Side-chain changes in a minibinder against a fatty acid metabolism regulator

The target was the fatty acid metabolism regulator protein from Bacillales.

Target sequence: MNRTTIVERELIKAILQGDYPAGSQMETERELAVNYQIGRPAIREVLQRLSHGGWLTLKKGHRAVVNDYWYGGNSTTIVDIIEYFDQVPDAFVLYFLEMRIALTPQYVKKAVKLNHPKVVGVLSEIDELPDLPEAFAFYDWKVQKELARLSENPIFSLVLNSFEPAFVKIAMKYFESSFRREASLSYYKKLLDAALKGDEQQAEKLALAMMEKSHALWENQLSPHEKIGVKFKFDDIQ

Starting minibinder: MSEAELIEDLIKLMRLFLELYDEIDDEEEKKEFEEVIAKVRNALAKDDVDTEELEEVLEEAKEEYKKILERRERRRKQ

Modelled complex:
């Protein structure tokens, strides 16, 4: 891991731990360069990367201002947490699944309505899918990406693509359970049947039910305190 | 046949294949069936497949379906 990546990771950790509250200012580039023992151009690069990732707001002639990353960030912000700390925050997973409850039934419905033969082509691979967590995770991503494309609304595709690293990481953890793999296999077979019939209304219903089930399965594994006031657990993972 | 008609026939065959696949016990027959299913799947999934390719896949799929039905009919009589 190079020096700029180490500094970037340490600054993100500090923000997440509350050392830099939302709306506060960071040290100057000169002060950060001294503190982290790297050159000012390297600090400038780190600050630019953090700004691009939704962590900071940069304004010429001013110190970097720390964003409220939960509401002022973007999908890259959460992807950074997952990639740097190998952690999938429980709150993010629940909110991500709520978004899928809203979006997935719609792009599945449109894909079947507009392109049911191609949906059949995409889904017919399920009989050849190995019963392995990673096989299910990559297949699920492939299915969602293709169904969004076949909905012919490119905004669905753009939204999903922005979450790709988060999606795959969550899916790999989700599919560690054989029960969850069996539930998804049953769902895909029912969705295939709906696509074979061109029944977009049934496809929408099936997708909604599956997304609600996925949310419930994840939520039910959490203790009450993990659902309320969820914090990142960086002190335990270091 | 038009592209739409070829695709609809392929959809009908795919449904028949998937229904029959669940009843197959013989591993060699299963693998042969999977190969034909894969060809139909790939043809249905392509964005830019021409009607000649669809016709070729459809004819191969029909021939394989007929072969499977004939083998199953002979087994039931034995």
């Amino acid at each position: 891991m190079n020096r700029t990546t180490i500094v970037e990771r340490e600054l993100i950790k500090a923000i997440l731990q509350g050392d830099y509250p939302a709306g506060s200012q960071m040290e100057t580039e000169r002060e950060l360069a001294v503190n982290y023992q790297i050159g000012r151009p390297a600090i400038r690069e780190v600050l630019q990367r953090l700004s691009h990732g939704g962590w900071l707001t940069l304004k010429k002639g001013h110190r970097a201002v720390v964003n409220d990353y939960w509401y002022g960030g973007n999908s890259t912000t959460i992807v950074d947490i997952i990639e740097y700390f190998d952690q999938v925050p429980d709150a993010f997973v629940l909110y991500f699944l709520e978004m899928r409850i809203a979006l997935t039934p719609q792009y599945v419905k449109k894909a079947v309505k507009l392109n049911h033969p191609k949906v059949v082509g995409v889904l017919s691979e399920i009989d050849e899918l190995p019963d392995l967590p990673e096989a299910f995770a990559f297949y699920d991503w492939k299915v969602q990406k293709e169904l969004a494309r076949l909905s012919e609304n490119p905004i669905f595709s753009l939204v999903l693509n922005s979450f790709e690293p988060a999606f795959v990481k969550i899916a790999m953890k989700y599919f560690e359970s054989s029960f969850r793999r069996e539930a998804s296999l049953s769902y895909y077979k029912k969705l295939l049947d709906a696509a074979l019939k061109g029944d977009e209304q049934q496809a929408e219903k099936l997708a909604l039910a599956m997304m609600e089930k996925s949310h419930a399965l994840w939520e039910n594994q959490l203790s009450p305190h993990e659902k309320i006031g969820v914090k990142f657990k960086f002190d335990d993972i270091q | 046949m038009s592209e739409a008609e070829l695709i609809e026939d392929l959809i009908k065959l795919m449904r028949l294949f998937l229904e029959l696949y669940d009843e197959i016990d013989d591993e060699e027959e299963k693998k042969e069936f999977e190969e034909v299913i894969a060809k139909v799947r790939n043809a249905l999934a392509k964005d830019d497949v021409d009607t000649e390719e669809l016709e070729e896949v459809l004819e191969e799929a029909k021939e394989e379906y007929k072969k499977i039905l004939e083998r199953r009919e002979r087994r039931r009589k034995q």

All structures and effects on binding described here were computed, not measured in experiments. The starting design, 78 residues long and rich in charged side chains, could not be placed on the target with confidence. Each candidate was compared with the parent sequence, meaning the best design up to that point.

1. Glycine in place of Arg15, arginine in place of Tyr21 and glutamine in place of Leu44 were together predicted to impair binding. The first two positions lay in the binder's first helix and the third in its second. Neither parent nor candidate had a reliable placement, so contacts could not explain the result. The changes were dropped.

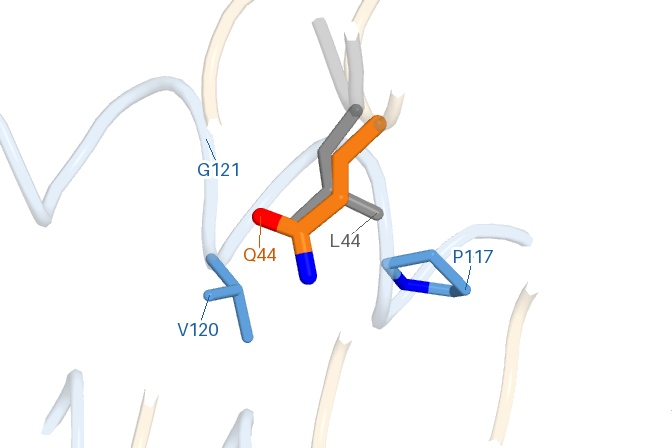
Glutamine in place of Leu44 near target Pro117, Val120 and Gly121, with the old side chain gray, the new one orange and target residues blue. The close-ups each come from a single predicted structure, whose polar contacts are dashed; the text follows the consensus of the predictions, so the two can differ.

2. Serine in place of Arg41, in the second helix, was predicted to be damaging. It removed a long, positively charged side chain, but with both placements uncertain, no lost contact could be identified. Arginine stayed.

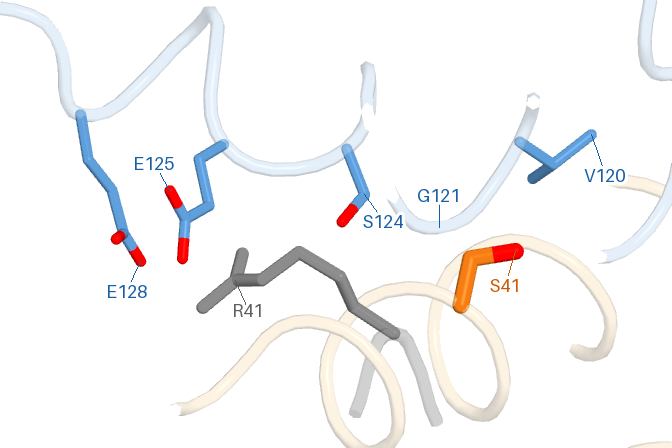
Serine in place of Arg41, with target Ser124, Glu125 and Glu128.

3. With phenylalanine in place of Arg15, predicted binding diminished. Trading a flexible charge for an aromatic ring left the binder without a settled position, and the cause of the decline was unclear. The parent sequence was kept.

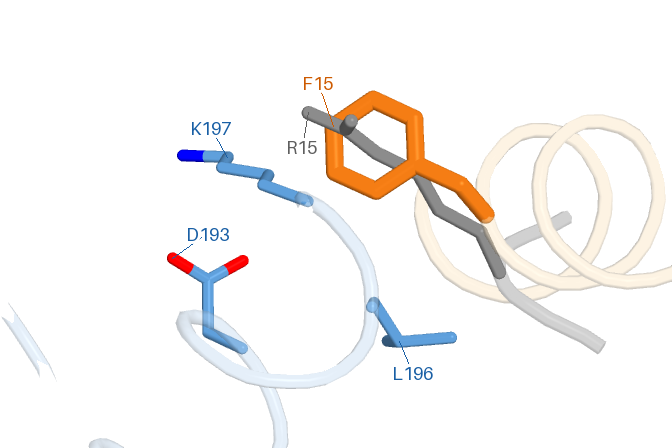
Phenylalanine in place of Arg15, with target Asp193, Leu196 and Lys197.

4. Valine in place of Ile7, in the first helix, was predicted to be tolerated. The side chain lost one carbon and remained hydrophobic, and the binder's position remained uncertain. The change was not adopted.

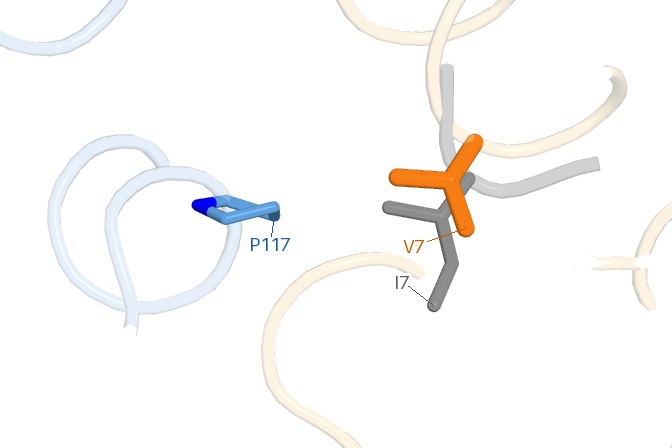
Valine in place of Ile7, with target Pro117.

5. Valine in place of Ile11 and arginine in place of Glu34, one in each helix, were predicted to improve binding. The binder now took up a well-defined position. Val11 rested against target Pro117 and Leu196, while Arg34 grazed target Asp127 and Glu128. The smaller valine may have fitted the nonpolar patch better, and the charge reversal may have suited the acidic one, but their contributions could not be separated. This candidate became the parent sequence.

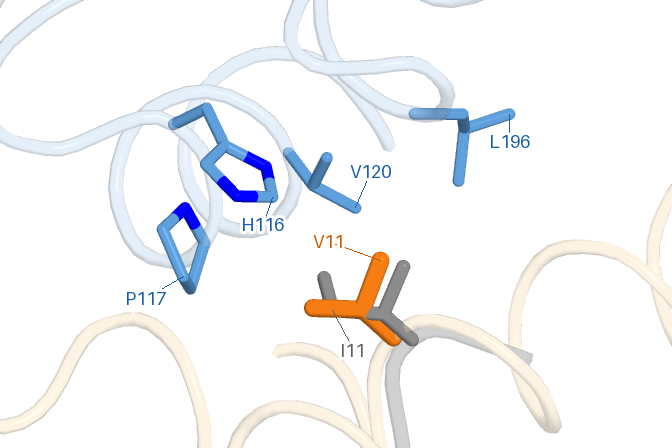
Valine in place of Ile11, with target His116, Pro117, Val120 and Leu196.

6. Asparagine in place of Glu8, valine in place of Arg41 and arginine in place of Ala45 were predicted to be severely damaging. In the parent, Glu8 hydrogen-bonded to target His116, and Ala45 lightly touched target Lys118 and Gly121. Arg41 lay along target Gly121, Ser124 and Glu125 and formed a salt bridge with Glu128. The candidate had no dependable placement and was discarded. Losing that bridge or putting a positive charge near Lys118 could each have contributed.

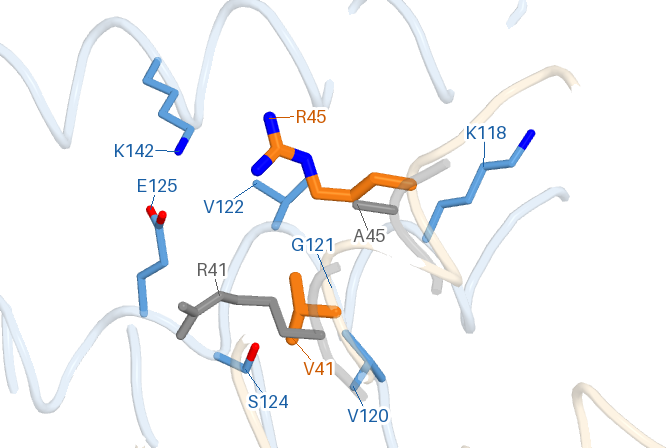
Valine in place of Arg41 and arginine in place of Ala45, overlaid on the parent's pose, with target Lys118, Gly121, Ser124 and Glu125.

7. Asparagine in place of Glu8, isoleucine in place of Met14 and lysine in place of Arg41 were predicted to diminish binding sharply. Met14, in the first helix, had lain against target Ser124 and Leu196. Isoleucine is shorter and branched, and lysine keeps arginine's charge but offers fewer hydrogen bonds. The binder lost its defined position, with no single change identifiable as the cause, and the parent stood.

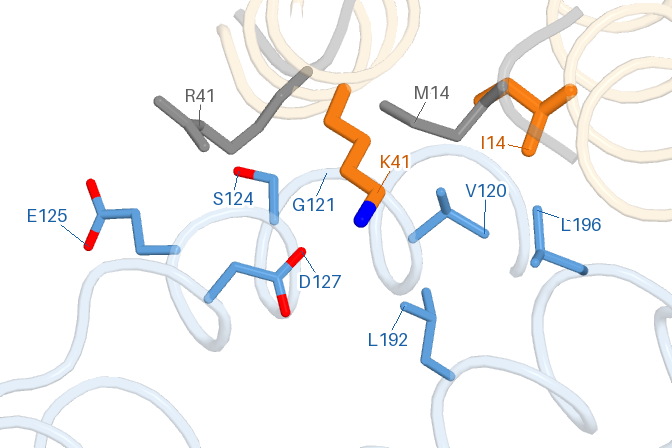
Lysine in place of Arg41 and isoleucine in place of Met14, with target Ser124, Glu125 and Leu196.

8. Tyrosine in place of Glu8 was predicted to impair binding. The first-helix glutamate had hydrogen-bonded to target His116, whereas the candidate could not be positioned reliably. A bulky, neutral ring was probably a poor substitute for that carboxylate, and Glu8 was retained.

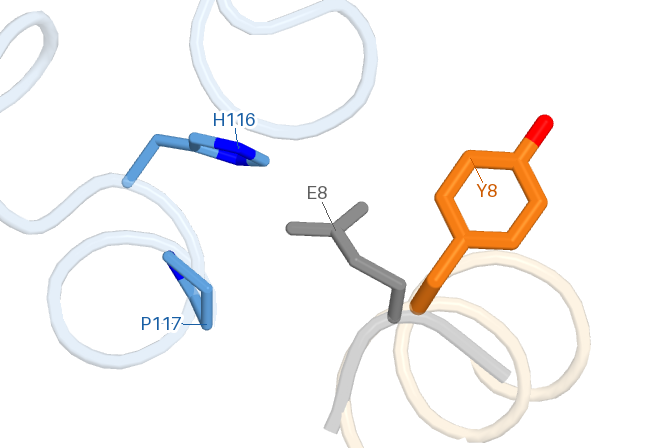
Tyrosine in place of Glu8, with target His116 and Pro117.

9. Leucine in place of Ala45 was predicted to boost binding greatly. Where the second-helix alanine had only brushed target Lys118 and Gly121, leucine packed against both and reached Val122. It probably filled space over the glycine, which has no side chain to occupy it. Binder Arg41 also gained a salt bridge with target Glu125, while binder Asp47 lost one with target Arg149. The change was carried forward.

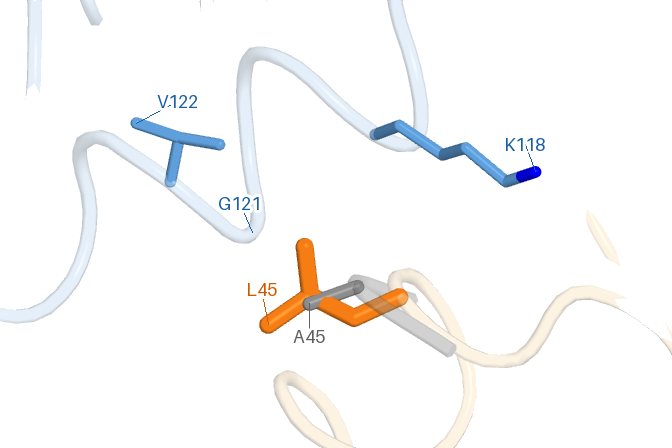
Leucine in place of Ala45, with target Lys118, Gly121 and Val122.

10. Leucine in place of Tyr21, alanine in place of Ile24 and threonine in place of Asp25 were predicted to be advantageous. Leu21 lay against target Asp127, as tyrosine had, and loop positions 24 and 25 made no lasting target contact before or after. Elsewhere, binder Arg34 gained a salt bridge with target Asp127, Arg41 a hydrogen bond to target Ser124, and Lys46 a backbone hydrogen bond to target Lys118. The benefit may therefore have been indirect. All three changes entered the parent sequence.

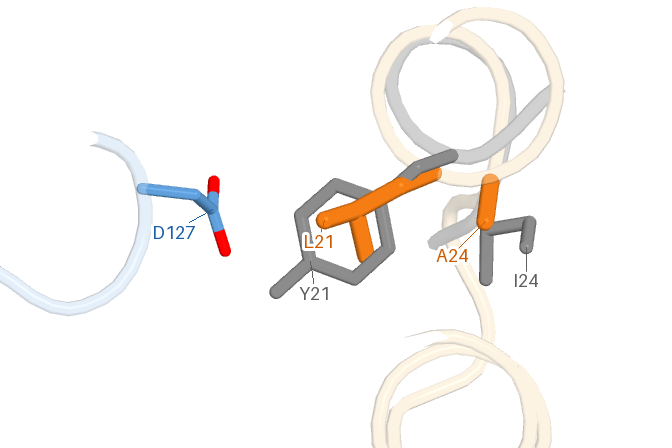
Leucine in place of Tyr21 and alanine in place of Ile24, with target Asp127.

11. Asparagine in place of Glu8, isoleucine in place of Arg15 and aspartate in place of Ile37 were predicted to impair binding heavily. Besides the bond from Glu8 to target His116, the parent had Arg15 against target Leu196, despite the like charge of nearby Lys197, and Ile37 grazing target Ser124. The candidate lacked a credible placement and was rejected. Any relief of charge repulsion was apparently outweighed by the other effects of these changes.

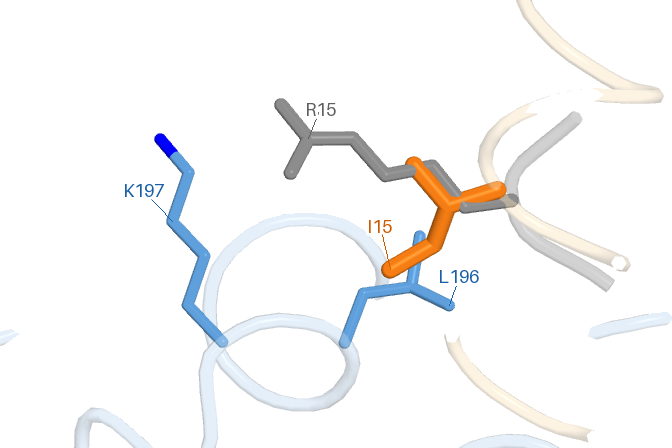
Isoleucine in place of Arg15, overlaid on the parent's pose, with target Leu196 and Lys197.

12. Glutamine in place of Met14 was predicted to be highly damaging. Methionine had packed against target Val120, Ser124 and Leu196. Glutamine kept Val120 and hydrogen-bonded to Ser124 but lost Leu196, while binder Arg41 exchanged its own hydrogen bond to Ser124 for simple packing. The new polar bond seemingly could not repay the lost hydrophobic contact, so methionine stayed.

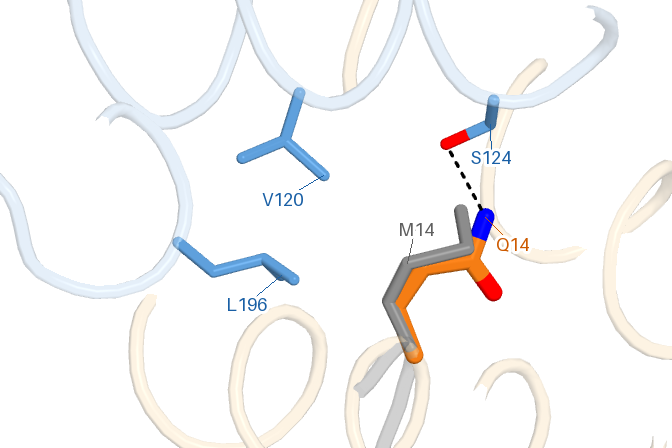
Glutamine in place of Met14, with target Val120, Ser124 and Leu196.

13. Glutamate in place of Asp47, in the loop after the second helix, left predicted binding essentially unchanged. The longer acid formed its salt bridge with target Arg149 instead of Lys118, and binder Arg15 gained one with target Asp193. The two arrangements appeared roughly equivalent, and the parent was kept.

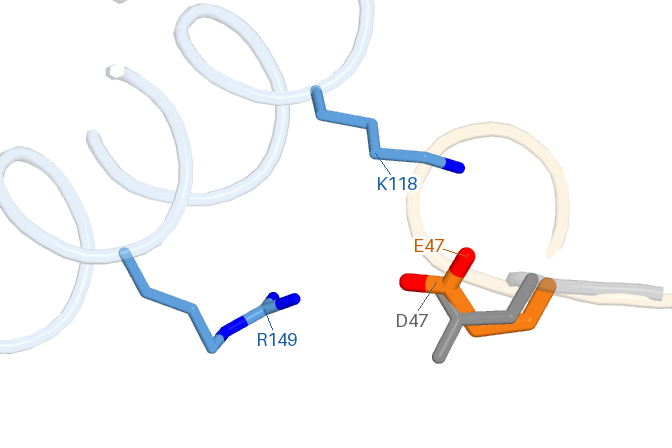
Glutamate in place of Asp47, with target Lys118 and Arg149.

14. With valine in place of Leu18, tyrosine in place of Ile37 and aspartate in place of Leu45, predicted binding fell steeply. Leu18 had contacted target Leu192, and Ile37 had just reached target Ser124. Leu45 had covered target Lys118 and Gly121, with a backbone hydrogen bond to the lysine. No trustworthy placement remained. Lost hydrophobic packing or crowding by tyrosine could have been responsible, and none of the changes was kept.

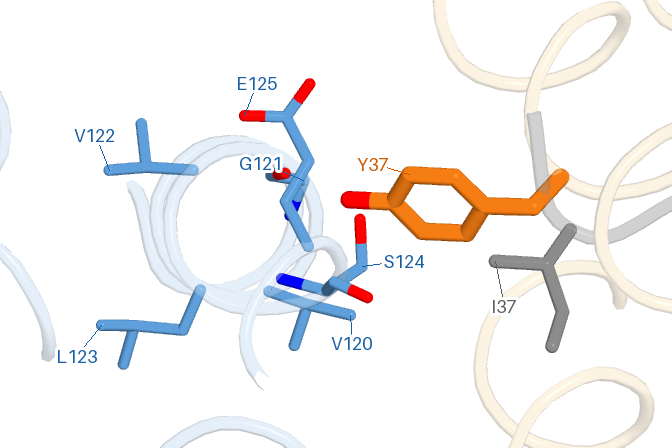
Tyrosine in place of Ile37, overlaid on the parent's pose, with target Gly121, Ser124 and Glu125.

15. Arginine in place of Lys30 and glutamate in place of Asp47 were predicted to be tolerated. Lys30, in the second helix, had no persistent target contact, whereas arginine formed a salt bridge with target Asp127. Glu47 again paired with target Arg149 instead of Lys118. The extra bridge brought no evident gain, perhaps because Arg34 already paired with Asp127 in the parent, which was retained.

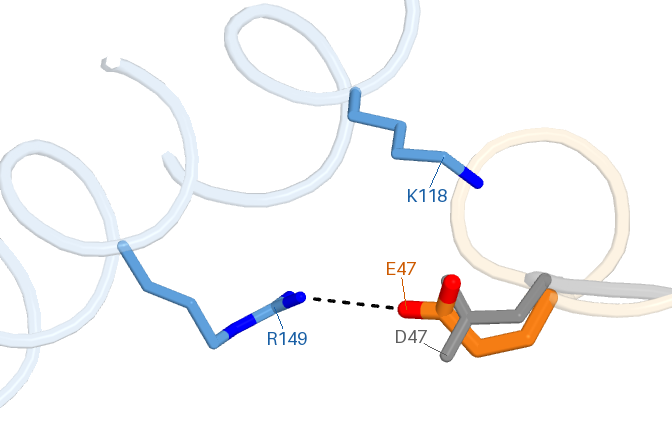
Glutamate in place of Asp47, with target Lys118 and Arg149.

16. Asparagine in place of Arg34 and histidine in place of Arg41 were predicted to diminish binding greatly. These arginines had formed salt bridges with target Asp127, Glu125 and Glu128, and Arg41 had also hydrogen-bonded to target Ser124. Shorter, largely neutral side chains probably could not sustain that network. The binder's position became uncertain, and the candidate was set aside.

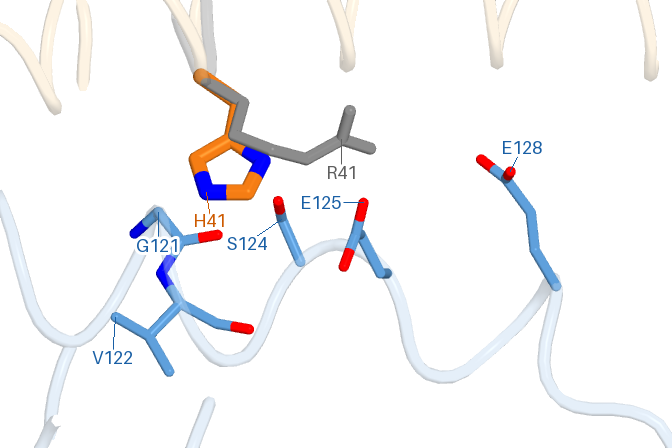
Histidine in place of Arg41, overlaid on the parent's pose, with target Ser124, Glu125 and Glu128.

The best design overall was candidate 10, which carried Val11, Leu21, Ala24, Thr25, Arg34 and Leu45. It had a confidently modelled interface and was predicted to bind far better than the starting design.

Final sequence: MSEAELIEDLVKLMRLFLELLDEATDEEEKKEFREVIAKVRNALLKDDVDTEELEEVLEEAKEEYKKILERRERRRKQ

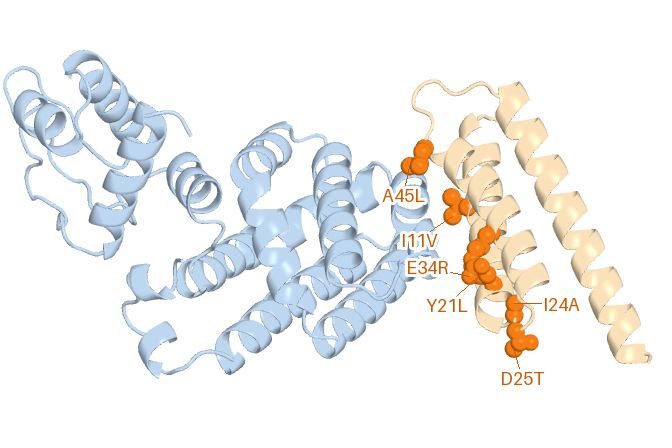
The final complex, with the target pale blue, the binder pale orange and side chains that differ from the start as orange spheres.

Against this helical site, the predictions favored a hydrophobic core bordered by complementary charges. Binder Ile7, Val11, Met14, Leu18 and Leu44 together covered target Pro117, Val120, Leu192 and Leu196. Single changes gave the clearest support for a nonpolar methionine at position 14 and for leucine over alanine at position 45, above target Gly121.

Around that core, the predictions favored arginines at binder positions 34 and 41, facing target Asp127, Glu125 and Glu128, and glutamate at position 8 for target His116. Either acid served at position 47, and an extra salt bridge from position 30 offered no clear benefit. They argued against a polar amide at position 14, an aromatic ring at 8 or 15, and replacing Arg41, although most evidence on that arginine came from combined changes.